The target is the eukaryotic Costars family protein ST45-2, or possibly one domain of it.

Target sequence: MNVEEEIQKLEEEIHRLGSLQSDGSYKVTFGVLFNDDRCANIFEALVGTLRAAKKRKIVAFPGELLLQGVHDKVEITLRPPPPPPQAVAATS

The binder is a minibinder of 94 residues, starting from this sequence: NARGLSPRERAQKLRQLTGLFRVVMEMFREAAEAGDTALVARAHEANIILLGFIIMYLPESKVAEMERLKEELARATDPASQERVLEQVDRFLN

This is the structural model for those sequences.
Amino acid sequence: MNVEEEIQKLEEEIHRLGSLQSDGSYKVTFGVLFNDDRCANIFEALVGTLRAAKKRKIVAFPGELLLQGVHDKVEITLRPPPPPPQAVAATS
Amino acid sequence: NARGLSPRERAQKLRQLTGLFRVVMEMFREAAEAGDTALVARAHEANIILLGFIIMYLPESKVAEMERLKEELARATDPASQERVLEQVDRFLN
């Protein structure tokens, strides 16, 4: 699975496990993601996927390291998707 | 009720921790090349902590060697020595 596919799966799992915020973002803690059985089967290296998504500004979290047992309470924020082009929005 | 881990769950946890170890090892190398001594030190400390967690999920027959490697890593004071031990750990986990 390439990095773009991993990031798409990460977004799906954060939607599933996280909580929707008033601004359209989702929040989930690192510990919830790391300890979830589905995530464990999807991601070879969850922290690698999270760092790649952070570089692309798809998710936000503080610091450079997410270590199981130490950073379990660190919040991962998934940014809301950009609004679609108006032509696409008119068809829904 | 305390949650016990099945053999399948233990293997999954070990796989997850091994993946995390590889990410931190790569962070260590990148930080060392960039001259970021603070991040090198944090990655080194994280690797020592990770090996402690990995030991909890290893088969009994592998615990003593991993404990030796963890002690060697903790005693290594320079990035080159630390990286050499990390490579031994990676081979041992593979």

The site on the target has a helical part, which presents Phe34, Asn35, Asp37, Ala40, Asn41, Val47, Gly48 and Arg51, and a loop part, comprising Glu44, Ala45 and the stretch from Glu64 to Val70. The binder's first helix runs across both parts, while its second helix meets the stretch around target Leu67.

All structures and effects here come from comparing computed models, and none is measured. Each step is judged against the baseline, the best design so far, which is initially the starting sequence. Replacements are always in the binder.

Step 1. The predicted affinity conferred by Arg15Met falls far below that of the baseline. Arg15, on the first helix, only grazes target Ala40 and Asn41, and the methionine variant cannot be placed reliably on the target. Losing a positive charge may matter, but such light contacts do not explain so large a drop.

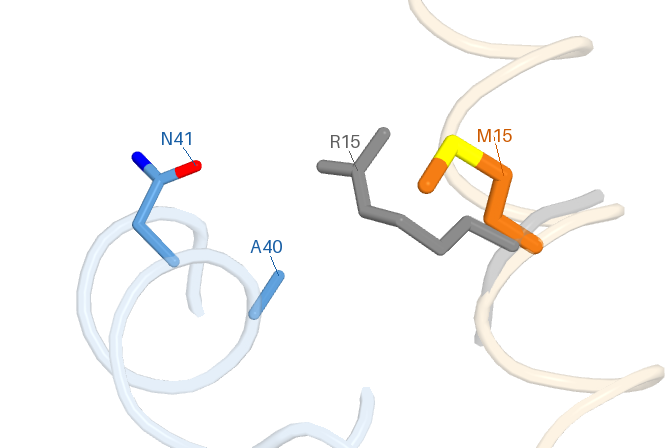
Arg15Met beside target Ala40 and Asn41, with the old side chain in gray, the new one in orange and target residues in blue. Each close-up shows one of several predicted models, with close polar atoms joined by dashes; the text goes by what most predictions agree on, which may be fewer bonds.

Step 2. For the Leu50Thr + Thr77Ser variant, we'd expect binding on par with the baseline's. Leu50, on the second helix, rests against target Leu67, which the smaller threonine hardly reaches. Binder position 77 lies in a loop and makes no lasting contact with either side chain. The Leu50 contact appears dispensable, but the pair is not kept.

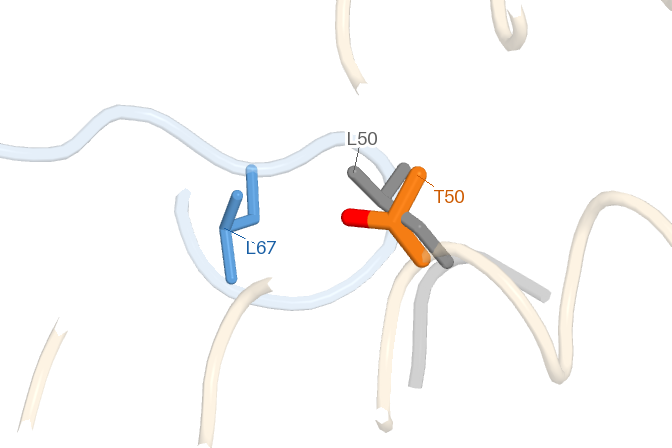
Leu50Thr beside target Leu67.

Step 3. Here Ala46Ile is examined, and modelled binding is greatly diminished by it. Ala46, on the second helix, sets its methyl group against target Leu67. With isoleucine there is no dependable bound arrangement, which suggests that a large, branched side chain has no room between this helix and the target loop.

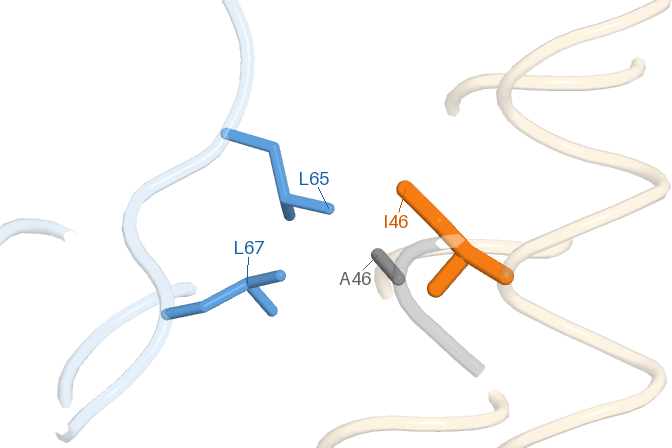
Ala46Ile near target Leu65 and Leu67.

Step 4. With Gln12Glu + Phe53Lys in place, predicted binding is far weaker than for the baseline. Gln12, on the first helix, lies against target Ala40 and hydrogen-bonds to Asn41, while Phe53, on the second, skims target Gln68 and Gly69. The variant's placement is uncertain. Glutamate could be repelled by nearby target Asp37, and lysine gives up an aromatic surface, but the two effects cannot be separated.

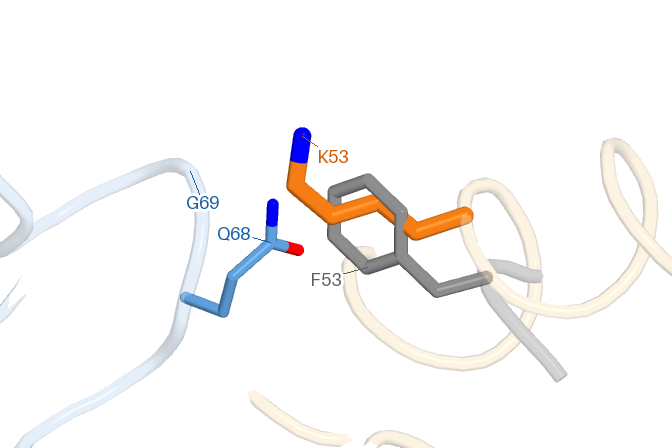
Phe53Lys near target Gln68 and Gly69.

Step 5. The computed affinity with Lys13Arg trails that of the baseline. Lys13, on the first helix, donates a hydrogen bond to target Asn35, whereas the arginine variant yields no trustworthy complex. Both side chains are positive, so the reach and compact tip of lysine probably count for something beyond its charge.

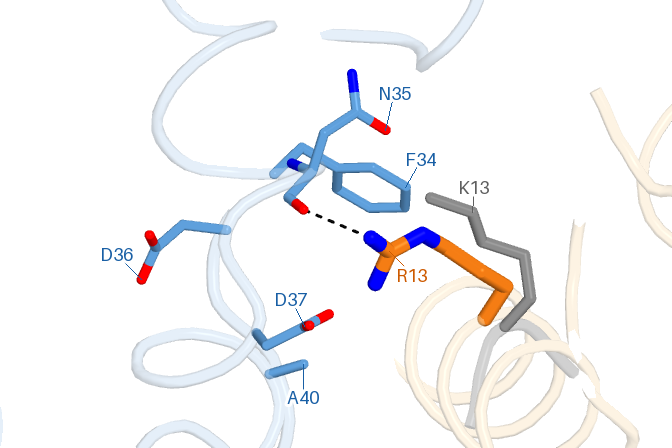
Lys13Arg with target Phe34, Asn35, Asp36, Asp37 and Ala40.

Step 6. For the Leu20Phe variant, we'd expect much weaker binding than the baseline's. Leu20, on the first helix, nestles against target Val47 and Leu67, linking the helical and loop parts of the site. Phenylalanine leaves the binding mode unresolved. It is also hydrophobic, so the likely trouble is fitting a larger, rigid ring into that space.

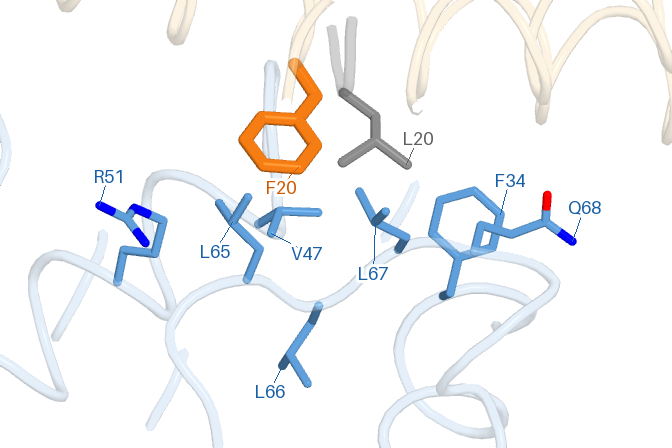
Leu20Phe among target Phe34, Val47, Arg51 and the loop from Leu65 to Gln68.

Step 7. Here Arg15Pro + Leu17Phe is examined, and predicted binding is sharply reduced. In the baseline, Arg15 brushes target Ala40 and Asn41, and Leu17, also on the first helix, leans on target Phe34 and Gln68. No convincing complex emerges for the variant. Proline lacks the backbone NH that a helix uses for hydrogen bonding and may distort it, though the added bulk at position 17 could also contribute.

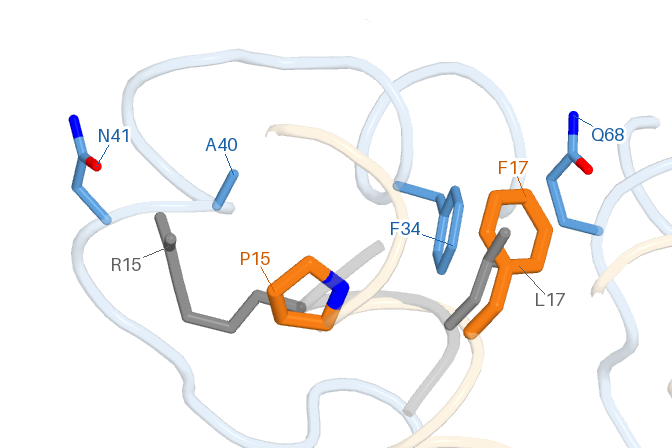
Arg15Pro + Leu17Phe with target Phe34, Ala40, Asn41 and Gln68.

Step 8. With Ala46Val in place, modelled binding is much weaker than for the baseline. Alanine fits against target Leu67, but the valine variant, like the isoleucine one, has no well-defined position on the target. Even this smaller branched side chain seems to be more than the gap allows.

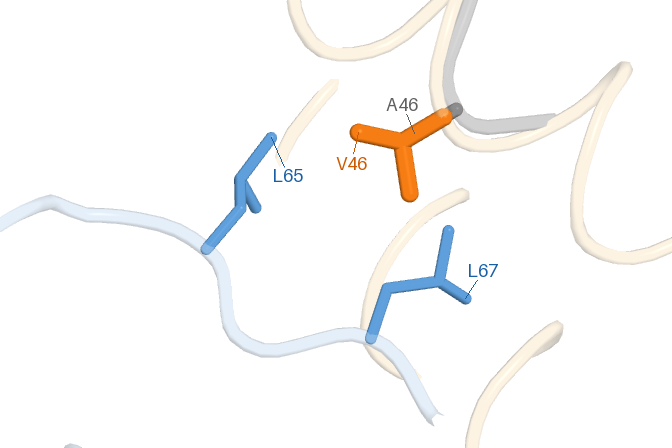
Ala46Val near target Leu65 and Leu67.

Step 9. The predicted affinity conferred by Glu9Lys + Leu50Thr exceeds that of the baseline. Glu9, on the first helix, has no stable partner, whereas lysine forms a salt bridge with target Asp37. Thr50 again gives up most of the contact with target Leu67, and binder Phe53 now settles against target Gln68. Since Leu50Thr made little difference alongside Thr77Ser, the charge reversal is the likelier cause, although it is not tested alone. Both replacements enter the baseline.

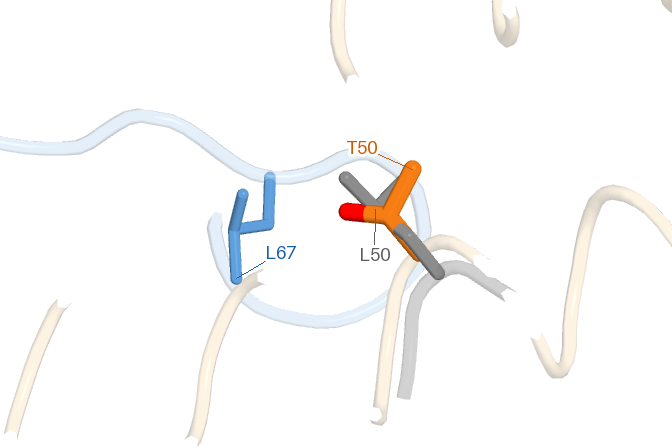
Leu50Thr next to target Leu67.

Step 10. For the Gln12Arg + Lys13Gln variant, we'd expect binding far weaker than the new baseline's. In that baseline, Gln12 hydrogen-bonds to target Asp37 and touches Ala40, and Lys13 hydrogen-bonds to target Asn35. The variant cannot be positioned with any certainty. Net charge is unchanged, which suggests that the exact placement of these polar groups matters, but either replacement could be responsible.

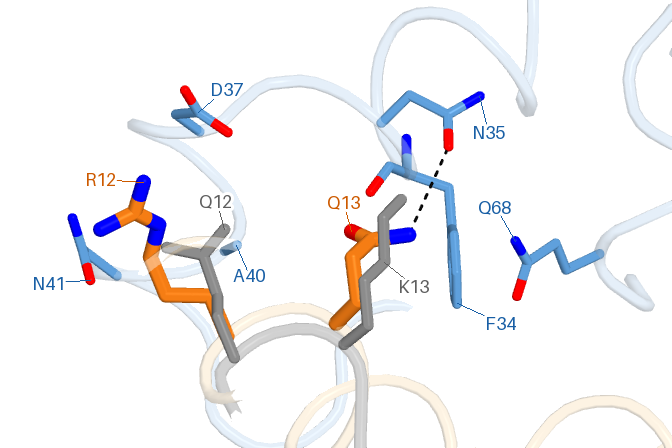
Gln12Arg + Lys13Gln with target Phe34, Asn35, Asp37, Ala40, Asn41 and Gln68.

Step 11. Here Lys13Phe is examined, and computed binding is diminished by it. The hydrogen bond to target Asn35 disappears, and the ring lies against target Phe34 instead. The new nonpolar contact apparently does not repay the lost polar one. Lysine thus ranks above both arginine and phenylalanine at this position.

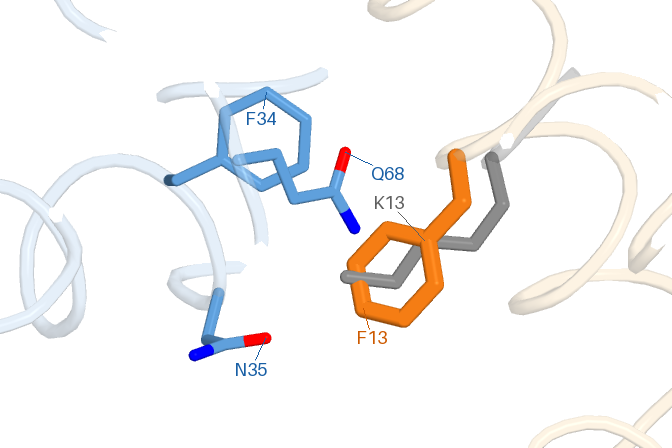
Lys13Phe near target Phe34, Asn35 and Gln68.

Step 12. With Gln16Trp in place, predicted binding is far weaker than for the baseline. Gln16, on the first helix, fits against target Phe34 and Ala40 and hydrogen-bonds to the backbone of Phe34. Tryptophan gives no credible bound model. A bond to the backbone demands a close, well-aimed approach, which the bulky indole probably cannot reproduce.

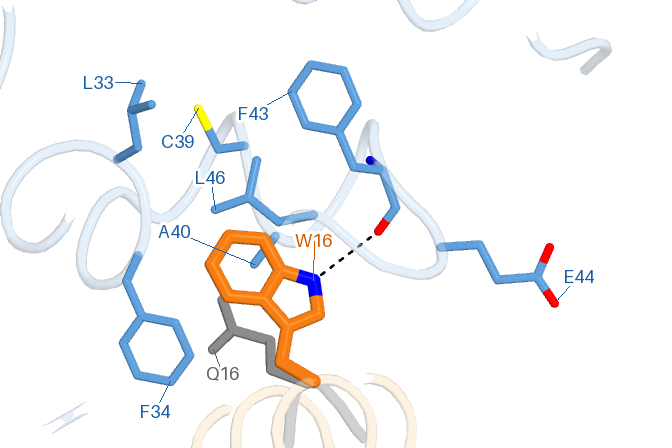
Gln16Trp among target Leu33, Phe34, Cys39, Ala40, Phe43, Glu44 and Leu46.

Step 13. The modelled affinity with Arg15Pro + Phe53Arg trails the baseline's by a wide margin. Arg15 lies at the fringe of target Ala40, Asn41 and Glu44, and Phe53 covers target Gln68 and Gly69. The variant's contacts are too uncertain to read. Both proline-containing variants fare badly, consistent with a disturbed first helix, but the loss of the ring at position 53 may share the blame.

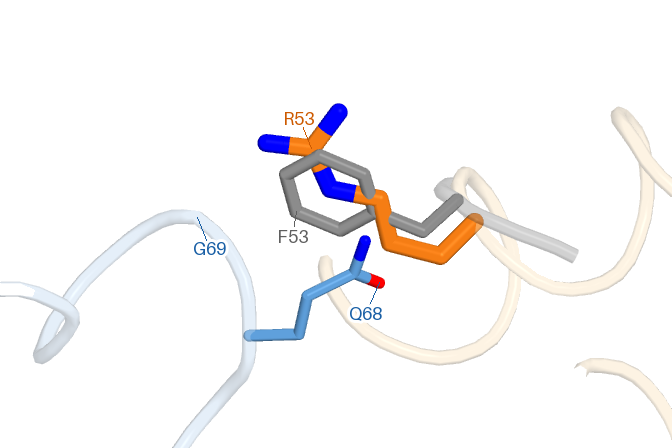
Phe53Arg near target Gln68 and Gly69.

Step 14. For the Leu17Asn variant, we'd expect much stronger binding than the baseline's. Leucine merely rests on target Gln68, while asparagine, of similar size, forms a hydrogen bond with it. Giving this polar target residue a polar partner plausibly explains the gain, which comes even though binder Phe53 loses its contact with target Gly69. Leu17Asn is carried forward.

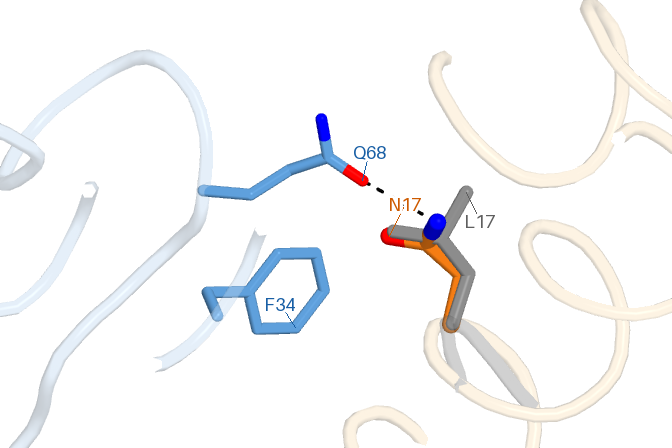
Leu17Asn beside target Phe34 and Gln68.

Step 15. Here Asn17Phe + Tyr57Arg is examined, and predicted binding falls steeply. Phe17 lies against target Phe34 and Gln68 but cannot make asparagine's hydrogen bond. On the second helix, Tyr57 has a glancing contact with target Gln68, and arginine has no persistent contact at all. Loss of the hydrogen bond fits the previous step as an explanation, though Tyr57Arg may add to the cost.

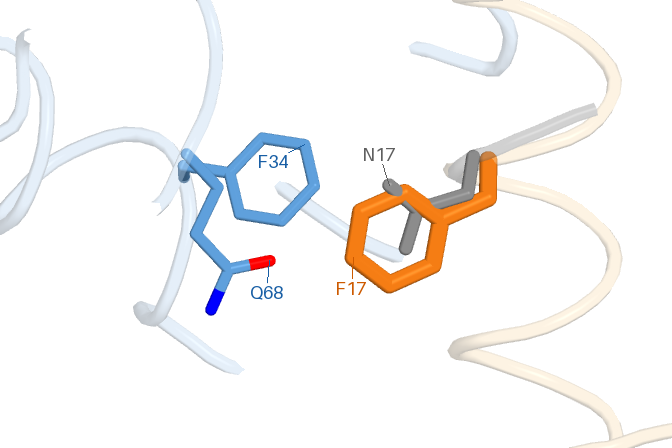
Asn17Phe beside target Phe34 and Gln68.

Step 16. With Gln12Asn in place, computed binding is much weaker than for the baseline. Gln12 here hydrogen-bonds to target Asp37 and Asn41, and asparagine keeps only the contact with target Ala40. The amide is the same, but on a side chain one methylene shorter it presumably falls short of its partners. Elsewhere, binder Asn17 gains contact with target Phe34, and binder Leu39 parts from target Glu64.

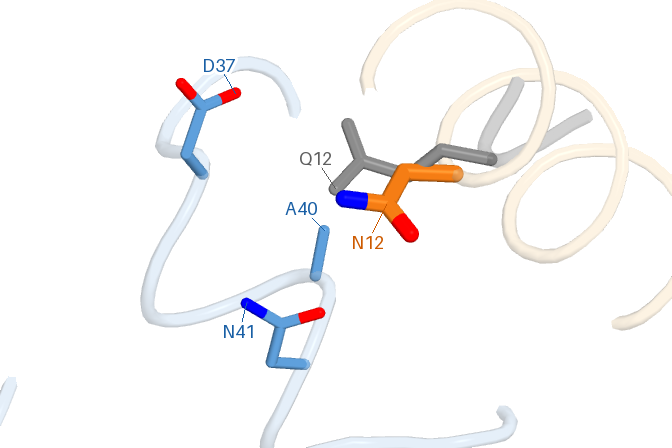
Gln12Asn with target Asp37, Ala40 and Asn41.

Step 17. The predicted affinity conferred by Phe53Tyr + Tyr57Phe roughly equals that of the baseline. Tyr53 lies on target Gln68 as phenylalanine does, and binder position 57 still only skims that residue. Both rings are retained, and the hydroxyl groups seem to matter little. The baseline is unchanged.

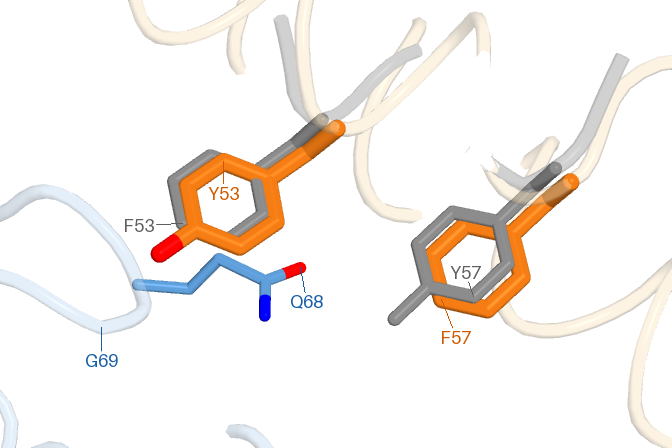
Phe53Tyr + Tyr57Phe near target Gln68 and Gly69.

Step 18. For the Ala46Gly variant, we'd expect stronger binding than the baseline's. Without its methyl group, position 46 scarcely meets target Leu67, while binder Leu20 gains a contact with target Phe34. Glycine usually costs some helix stability, but here it may let the binder sit closer, a reading that also fits the poor results with valine and isoleucine. The replacement is kept.

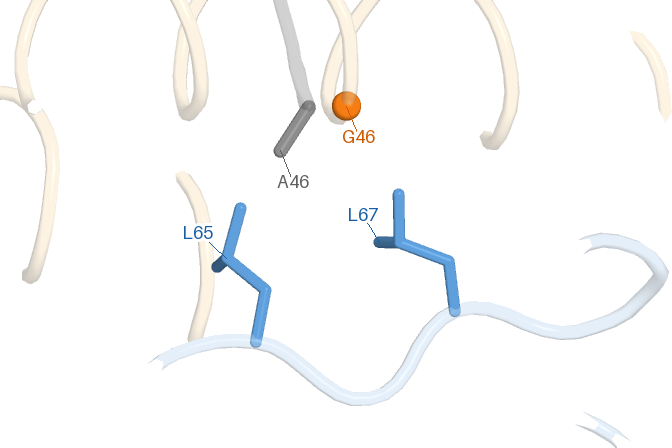
Ala46Gly near target Leu65 and Leu67.

The best design of the series carries Glu9Lys + Leu17Asn + Ala46Gly + Leu50Thr. It is predicted to bind far more strongly than the starting design, and its interface is modelled with confidence.

Final sequence: NARGLSPRKRAQKLRQNTGLFRVVMEMFREAAEAGDTALVARAHEGNIITLGFIIMYLPESKVAEMERLKEELARATDPASQERVLEQVDRFLN

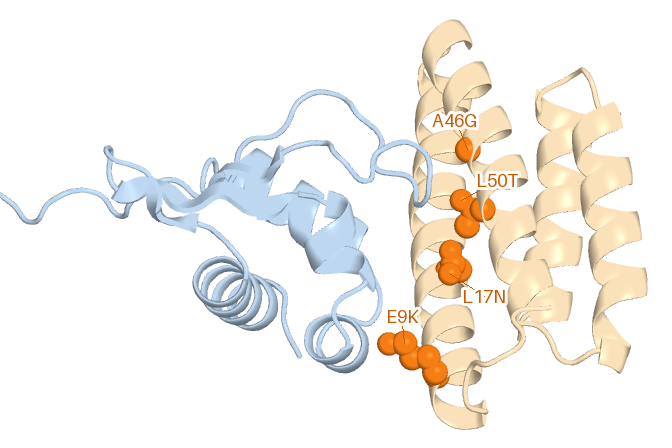
The whole final complex, with the target in pale blue, the binder in pale orange and the side chains that differ from the start as orange spheres.

For this target, the predictions favor a first helix that begins with precisely placed polar side chains. Binder Arg8 and Lys9 form salt bridges with target Asp37, Gln12 reaches target Asp37 and Asn41, and Lys13 bonds to target Asn35. Binder Gln16 engages the backbone of target Phe34, and a small amide at position 17 pairs with target Gln68. Arginine is favored at position 15, although its contacts do not show why.

Further along, the modelled interface turns nonpolar. Binder Leu20 sits among target Phe34, Val47 and Leu67, where leucine is preferred to phenylalanine. Binder Val23, Val24 and Met27 extend the patch over target Val47, Gly48, Arg51, Glu64 and Leu65, and binder Leu39 and Ile49 meet target Glu64 and Val70, though none of these binder positions is varied. On the second helix, the predictions favor the smallest possible residue at 46, accept threonine at 50, and allow either phenylalanine or tyrosine at 53 against target Gln68.

They disfavor branched side chains at binder position 46, aromatic rings at 13, 16 and 20, and even the conservative changes Gln12Asn and Lys13Arg. Proline at 15, phenylalanine at 17 and a positive charge at 53 also look unfavorable, but that evidence comes only from paired replacements.